Mutating a minibinder against a PucR family transcriptional regulator

The starting design was an 84-residue minibinder that laid its beta strands across the strands and neighbouring loops of a PucR family transcriptional regulator from Streptomyces. Nothing here was measured: every structure and every effect on binding is a prediction.

The target sequence, possibly one domain of the protein: MKTQPIPQLGPATALVQLLTEHPELPATEWSMSSVMPELRGFVYGAGMQALAEYAAVLGGTIRAAENTYVDQRQEVRAHRLSSVWRDVPVVITVSLPVAAEAVAA

The starting binder: EYRFDGVIIRVRRDEDGNYYLVLIRRGREEEVRVDLEEVREDPLFFNFEGVIFEVSLQYYRGEPYLSVLAPDRRGRSRYFAFRL

Co-folded model of the target and the binder:
């Protein structure tokens, strides 16, 4: 009973609490590290609206990555929400097609 | 060294102190230079053999780690950390 908590305990607890309290949040591919006590999520097929829904619950700051990359033959840019939930760092990421943004110009 | 879905990933440091991610799949090898100062502020995203990687510098208990996230819709998302 004297072992140190594994790095995943905090993130796992925070995730259960988040999903229990906010079941309306978009479905997310959650990841936890065996080393870093941080909860990561990637919302596939989603845009900024999904990220805004997470921001409304979690707070925090959304930043666009400076670089772009190719995914499924599309040039995309990642957008990350960096936040804290119940003392656990939480980062949620979406990738948006750059071409969709250029059409509006 | 980490392994998933046929990809080998490791960190290499050269004699000048530069860091590289070394990625190997199907006999293809690529080195991606990682500027720790740049990835501390703005994570680096790239695509290697259809897998998207996010690289950042994080600290845990005062120790620097190179954190590598490989999200994949097909259920193979991985989150690695290499102690520097």
């Amino acid at each position: 009973m004297k072992t140190q908590p594994i790095p995943q305990l905090g993130p796992a607890t925070a995730l259960v609490q988040l999903l229990t309290e906010h079941p309306e949040l978009p479905a997310t591919e959650w990841s936890m590290s065996s080393v870093m006590p941080e909860l990561r999520g990637f919302v596939y097929g989603a845009g900024m609206q999904a990220l805004a829904e997470y921001a409304a619950v979690l707070g925090g700051t959304i930043r666009a990555a400076e670089n772009t990359y190719v995914d499924q033959r599309q040039e995309v840019r990642a957008h990350r929400l960096s936040s804290v939930w119940r003392d656990v760092p939480v980062v949620i990421t979406v990738s948006l097609p750059v071409a969709a943004e250029a059409v509006a110009a | 060294e980490y392994r998933f879905d046929g990809v080998i990933i490791r960190v290499r440091r050269d004699e000048d102190g530069n860091y590289y991610l070394v990625l190997i799949r199907r006999g293809r090898e690529e080195e991606v230079r990682v500027d720790l100062e740049e990835v501390r502020e703005d994570p680096l995203f790239f695509n290697f053999e259809g897998v998207i990687f996010e690289v950042s510098l994080q600290y845990y208990r005062g120790e620097p780690y190179l954190s590598v996230l490989a999200p994949d819709r097909r259920g193979r998302s991985r989150y690695f950390a290499f102690r520097l």

On one side of the interface, binder Q58, Y60, Y65, Y79 and A81 gathered around the target loop carrying M36. On the other, binder F45 and I52 lay against target Y69. Between them, binder E54 formed salt bridges with target R40 and R80, while binder P71 rested on target F42 and Y44. Each mutant was made from the best design so far, called the parent.

From what the model said, E54D likely had no effect on binding. The binder's strand glutamate had paired with target R40 and R80 and lain against R80, whereas the shorter aspartate reached only R40. Binder A81 also lost contact with target M36. Keeping an acid here appeared to be enough, and the parent stayed as it was.

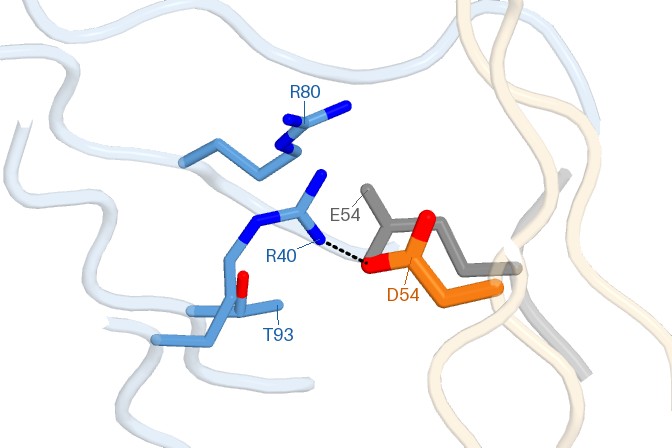
E54D beside target R40, R80 and T93, with the old side chain in gray, the new one in orange and target residues in blue. Only one of the repeated predictions is pictured each time, with dashes for its possible hydrogen bonds; the text goes by what most predictions agree on, which may be fewer bonds.

Benchmarked against the parent, the D72W mutant ranked about equally for predicted binding. Binder D72, on a strand, had hydrogen bonded to target Y44 through its backbone. Tryptophan lost that bond and only grazed target E29, and binder Y79 came away from target S31. The large ring found little to pack against and was not kept.

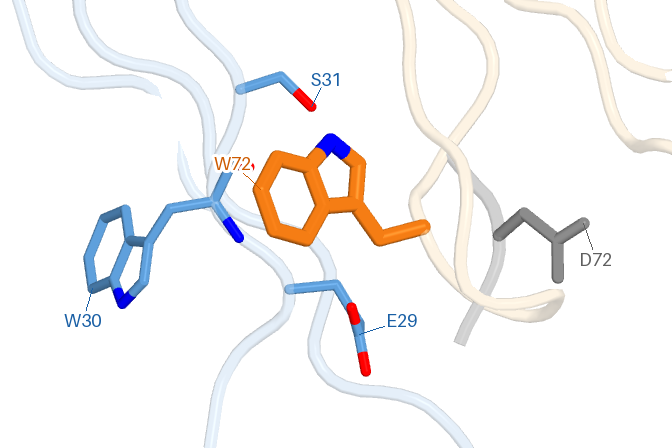
D72W near target E29, W30 and S31, with the old binder laid onto the new pose.

In this binder, D72N was not predicted to alter binding. Asparagine preserved the backbone hydrogen bond to target Y44. It has roughly the shape of aspartate without the charge, which suggested that the charge contributed little. D72 stayed.

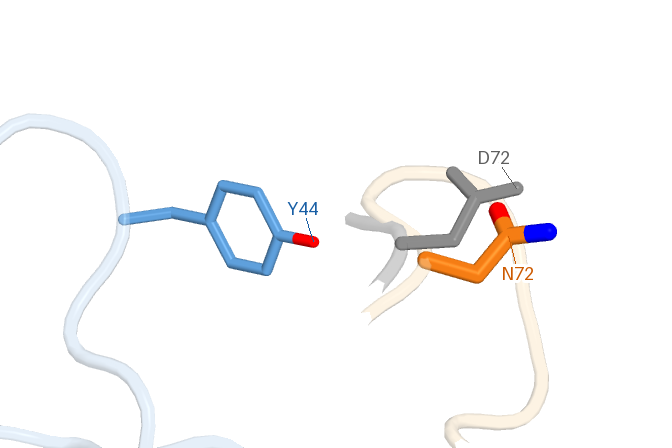
D72N beside target Y44.

P43G came out weaker than the parent in predicted binding. The proline sat in a binder loop and leaned on target R80, and the glycine mutant could not be placed reliably on the target. Glycine removes the ring's packing surface and loosens the backbone, so either loss could have mattered.

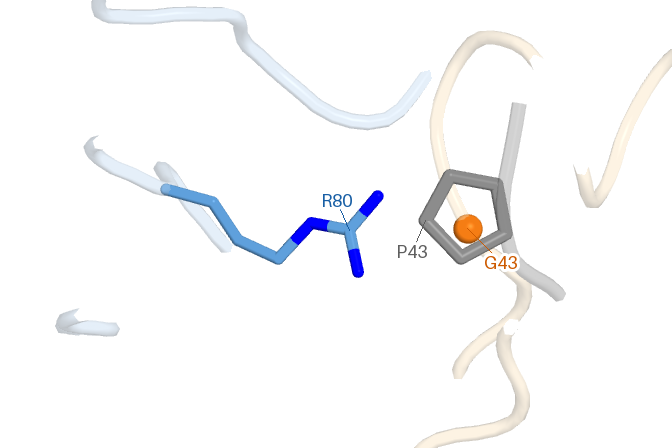
P43G beside target R80.

The likely effect of P43E was that binding got weaker. An acid near target R80 might look attractive, but replacing the proline that packed there left no dependable binding arrangement. Together with the glycine result, this suggested that the loop benefited from proline's rigidity or compact shape, and P43 was retained.

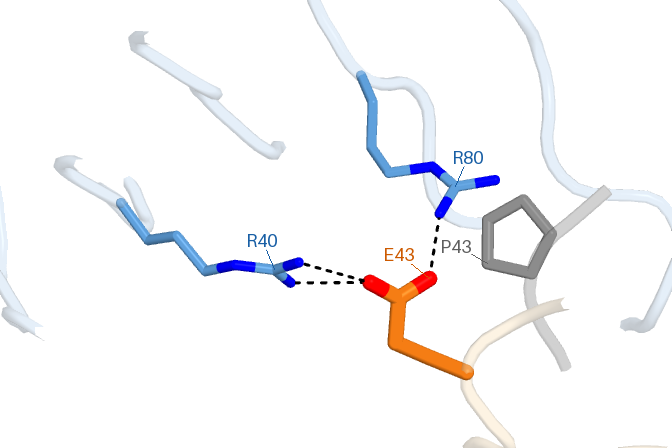
P43E near target R40 and R80.

For F45I, the computed binding verdict was unfavorable. From its binder strand, F45 had covered target A65, Y69 and A78 and made a backbone hydrogen bond to target N67. The mutant's position was too uncertain to read contacts from. Isoleucine is also hydrophobic, but its shorter, branched shape probably could not cover the patch as a flat ring did.

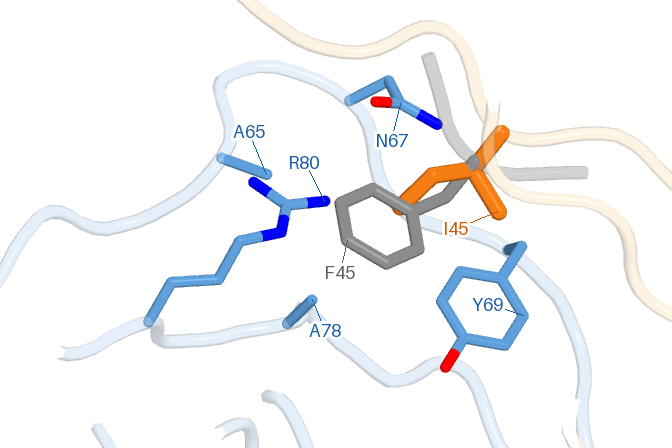
F45I among target A65, N67, Y69, A78 and R80.

According to the model, D72V likely left binding unchanged. Valine gave up the backbone bond to target Y44 and merely brushed target E29. Binder P71 also lost its backbone bond to Y44, while target S31 traded packing with binder Y79 for a hydrogen bond with binder S77. The parent was kept, and position 72 looked tolerant of very different side chains.

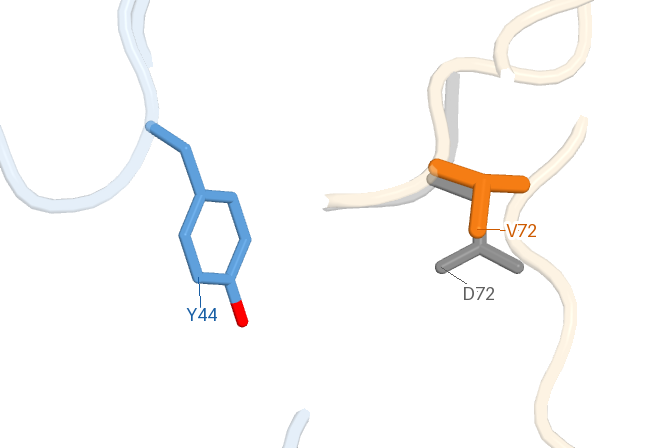
D72V beside target Y44.

Set against the parent, Y60R ranked about the same for predicted binding. Like the tyrosine on this binder strand, arginine lay against target M36 and P37, and it added a hydrogen bond to the backbone of target V35. However, binder Y79 and A81 lost their packing on M36, and Y79 also left target S31. The gain and losses may have cancelled, and Y60 stayed.

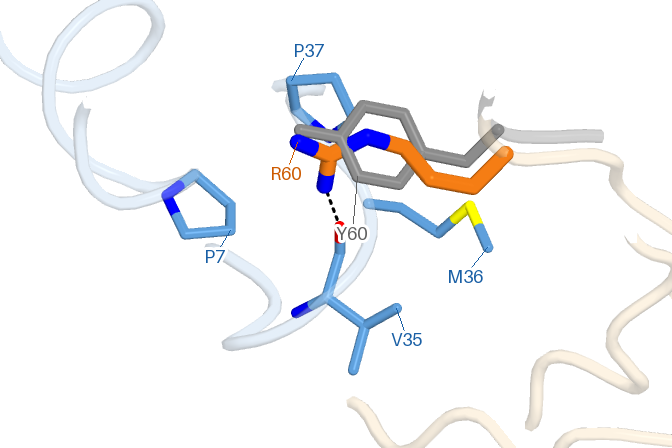
Y60R near target V35, M36 and P37.

In this binder, S77V was predicted to boost binding. The strand serine had scarcely reached target E29 and S31. Valine packed against target S31 and Y44 and made a backbone hydrogen bond to S31. In exchange, target Y44 lost its bond to the binder P71 backbone and its packing with binder R73, and binder Y79 left target M36. Valine favors strands and adds nonpolar surface, which plausibly outweighed those losses. This mutant became the parent.

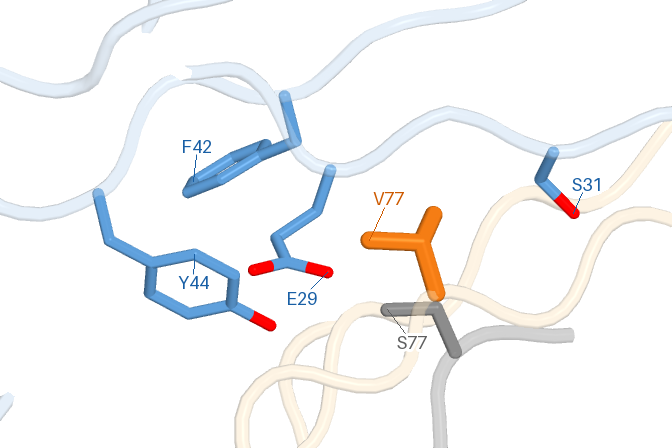
S77V among target E29, S31, F42 and Y44.

Compared with the new parent, E54K was far weaker in predicted binding. Glutamate had bridged target R40 and R80, and with lysine no trustworthy complex emerged. The likely reason was that the mutation removed the salt bridges and put a positive charge next to those arginines.

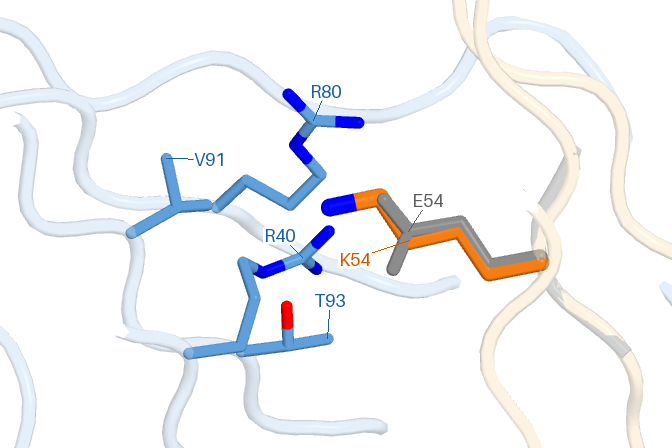
E54K laid onto the earlier design's pose, near target R40, R80, V91 and T93.

The expected effect of E54S+S67L was that binding got much weaker. Serine removed the charge facing target R40 and R80, while leucine replaced a serine on the next binder strand that had hardly touched target M36. The mutant had no reliable placement. Losing the acid would fit the aspartate and lysine results, but S67L was never tried alone, so the blame could not be assigned.

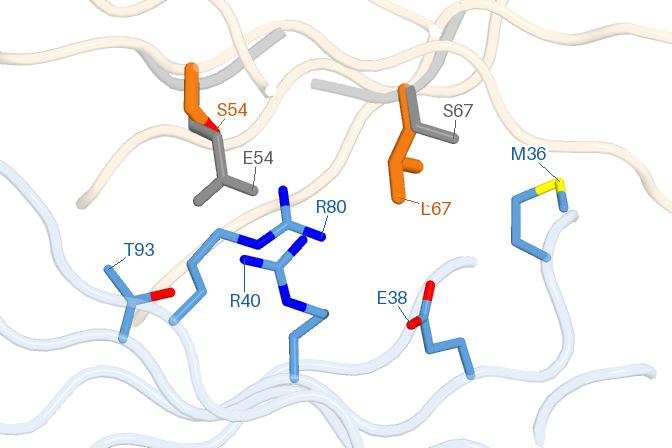
E54S+S67L laid onto the earlier design's pose, near target M36, E38, R40 and R80.

Looking at F45Y, the predicted binding verdict was favorable. Tyrosine kept the ring's contacts with target A65, Y69 and A78 and the backbone bond to target N67, and it now packed against N67 as well. Read alongside F45I, this suggested a site that preferred an aromatic ring and had room for a polar tip. F45Y joined S77V in the parent.

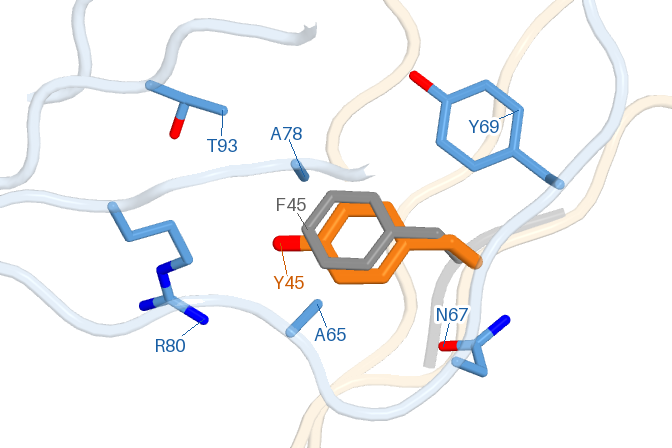
F45Y among target A65, N67, Y69 and A78.

From what the model said, P71R likely enhanced binding. The binder's strand proline had rested on target F42 and Y44. Arginine kept F42, left Y44, and reached out to form a hydrogen bond with target Y69 and a salt bridge with target D71. Binder V77 gained packing on target E29 but lost its backbone bond to target S31, and binder D72 and R76 lost the backbone bonds they had made to Y44. The longer reach seemed to more than repay this, and P71R was carried forward.

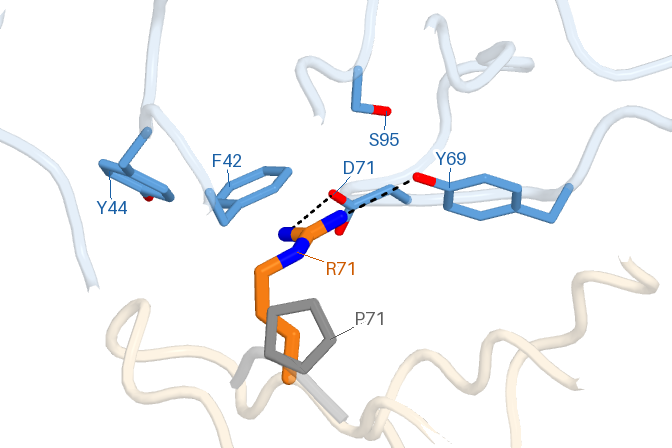
P71R near target F42, Y44, Y69 and D71.

Benchmarked against that parent, I52L ranked lower for predicted binding. The binder's strand isoleucine had touched target Y69 and D71, but leucine held only Y69, and binder R71 lost its hydrogen bond to that tyrosine. Moving the branch point of the side chain apparently disturbed the local fit, so I52 stayed.

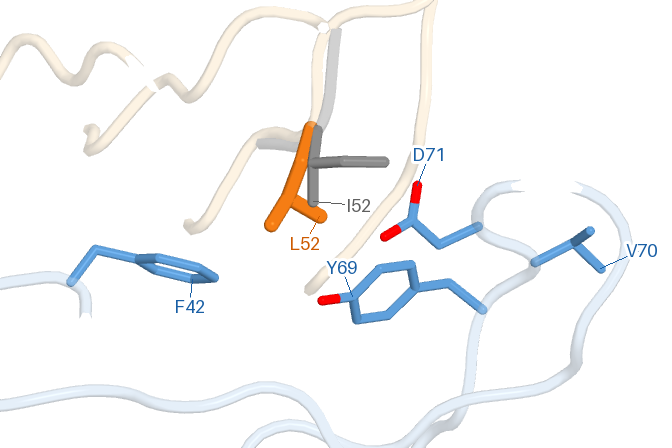
I52L near target F42, Y69, V70 and D71.

In this binder, L69F+R71F boosted predicted binding. On the same binder strand, F69 extended the leucine's contact with target R40 to G41 and F42, while F71 stayed on F42 and gave up the arginine's polar links to target Y69 and D71. Binder D72 and R76 regained their backbone bonds to target Y44, and binder R73 met target Q72. Binder I52 lost contact with target D71, as did binder V77 with F42.

Aromatic packing around target F42, with the restored backbone bonds, may have been worth more than the salt bridge. Neither mutation was tried alone, so the credit belonged to the pair, and both entered the parent.

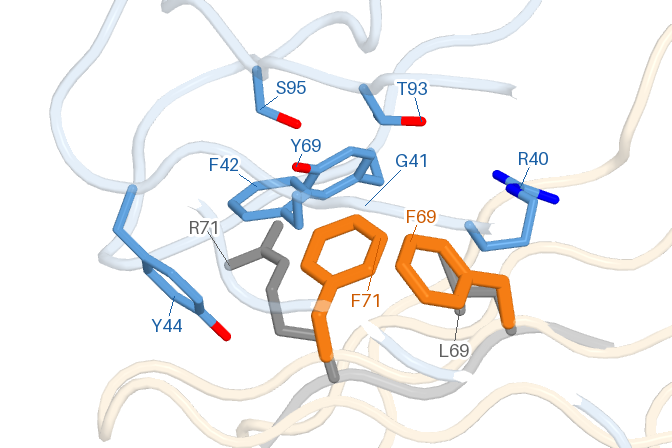
L69F+R71F near target R40, G41, F42, Y44 and Y69.

D42N was about equivalent to the parent in predicted binding. The binder's loop aspartate had lain against target E66, putting like charges close together, and asparagine kept the contact without that repulsion. Packing on target R80 passed from binder P43 to binder E54. The contacts did not explain why relieving the repulsion brought no gain, and D42 was kept.

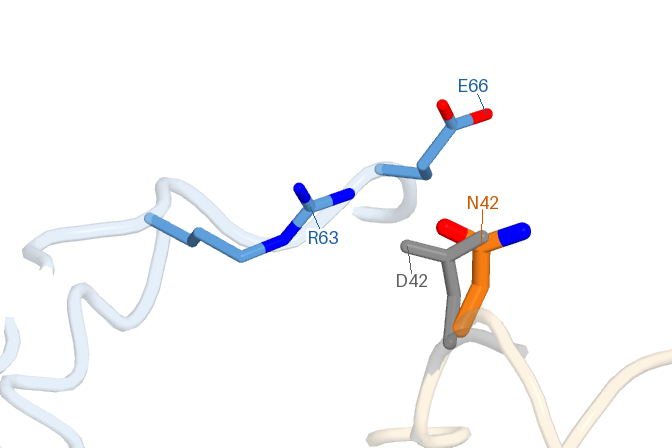
D42N near target R63 and E66.

The best design overall carried F45Y+L69F+P71F+S77V. It ranked far above the starting design for predicted binding, and its interface was modelled with confidence.

Its sequence: EYRFDGVIIRVRRDEDGNYYLVLIRRGREEEVRVDLEEVREDPLYFNFEGVIFEVSLQYYRGEPYLSVFAFDRRGRVRYFAFRL

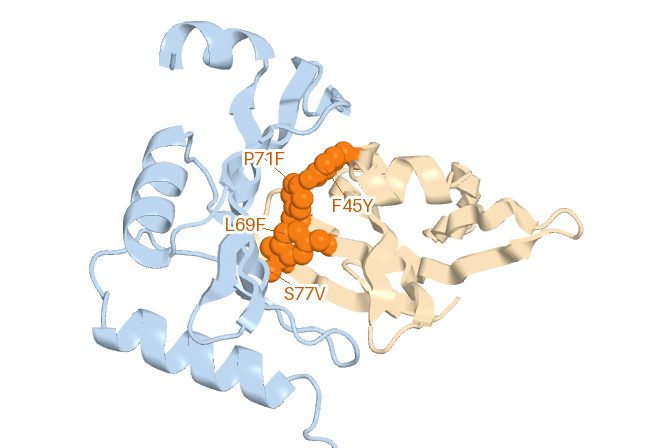
The whole final complex, with the target in pale blue, the binder in pale orange and the side chains that differ from the start as orange spheres.

For a binder to this target, the predictions favored an acid at binder position 54 facing target R40 and R80, with glutamate and aspartate about equal. They favored an aromatic ring at binder 45, preferably tyrosine, over target A65, Y69 and A78, along with proline at binder 43 and isoleucine at binder 52. Around target F42 and Y44, they preferred nonpolar cover from the binder: valine at 77 and phenylalanines together at 69 and 71, although arginine at 71 also improved on proline.

The substitutions tried at binder 42, 60 and 72 made little predicted difference. The binder changes to avoid were a positive charge at 54, probably a neutral residue there too, glycine or glutamate in place of P43, and the conservative-looking swaps F45I and I52L, where shape seemed to matter beyond hydrophobicity alone.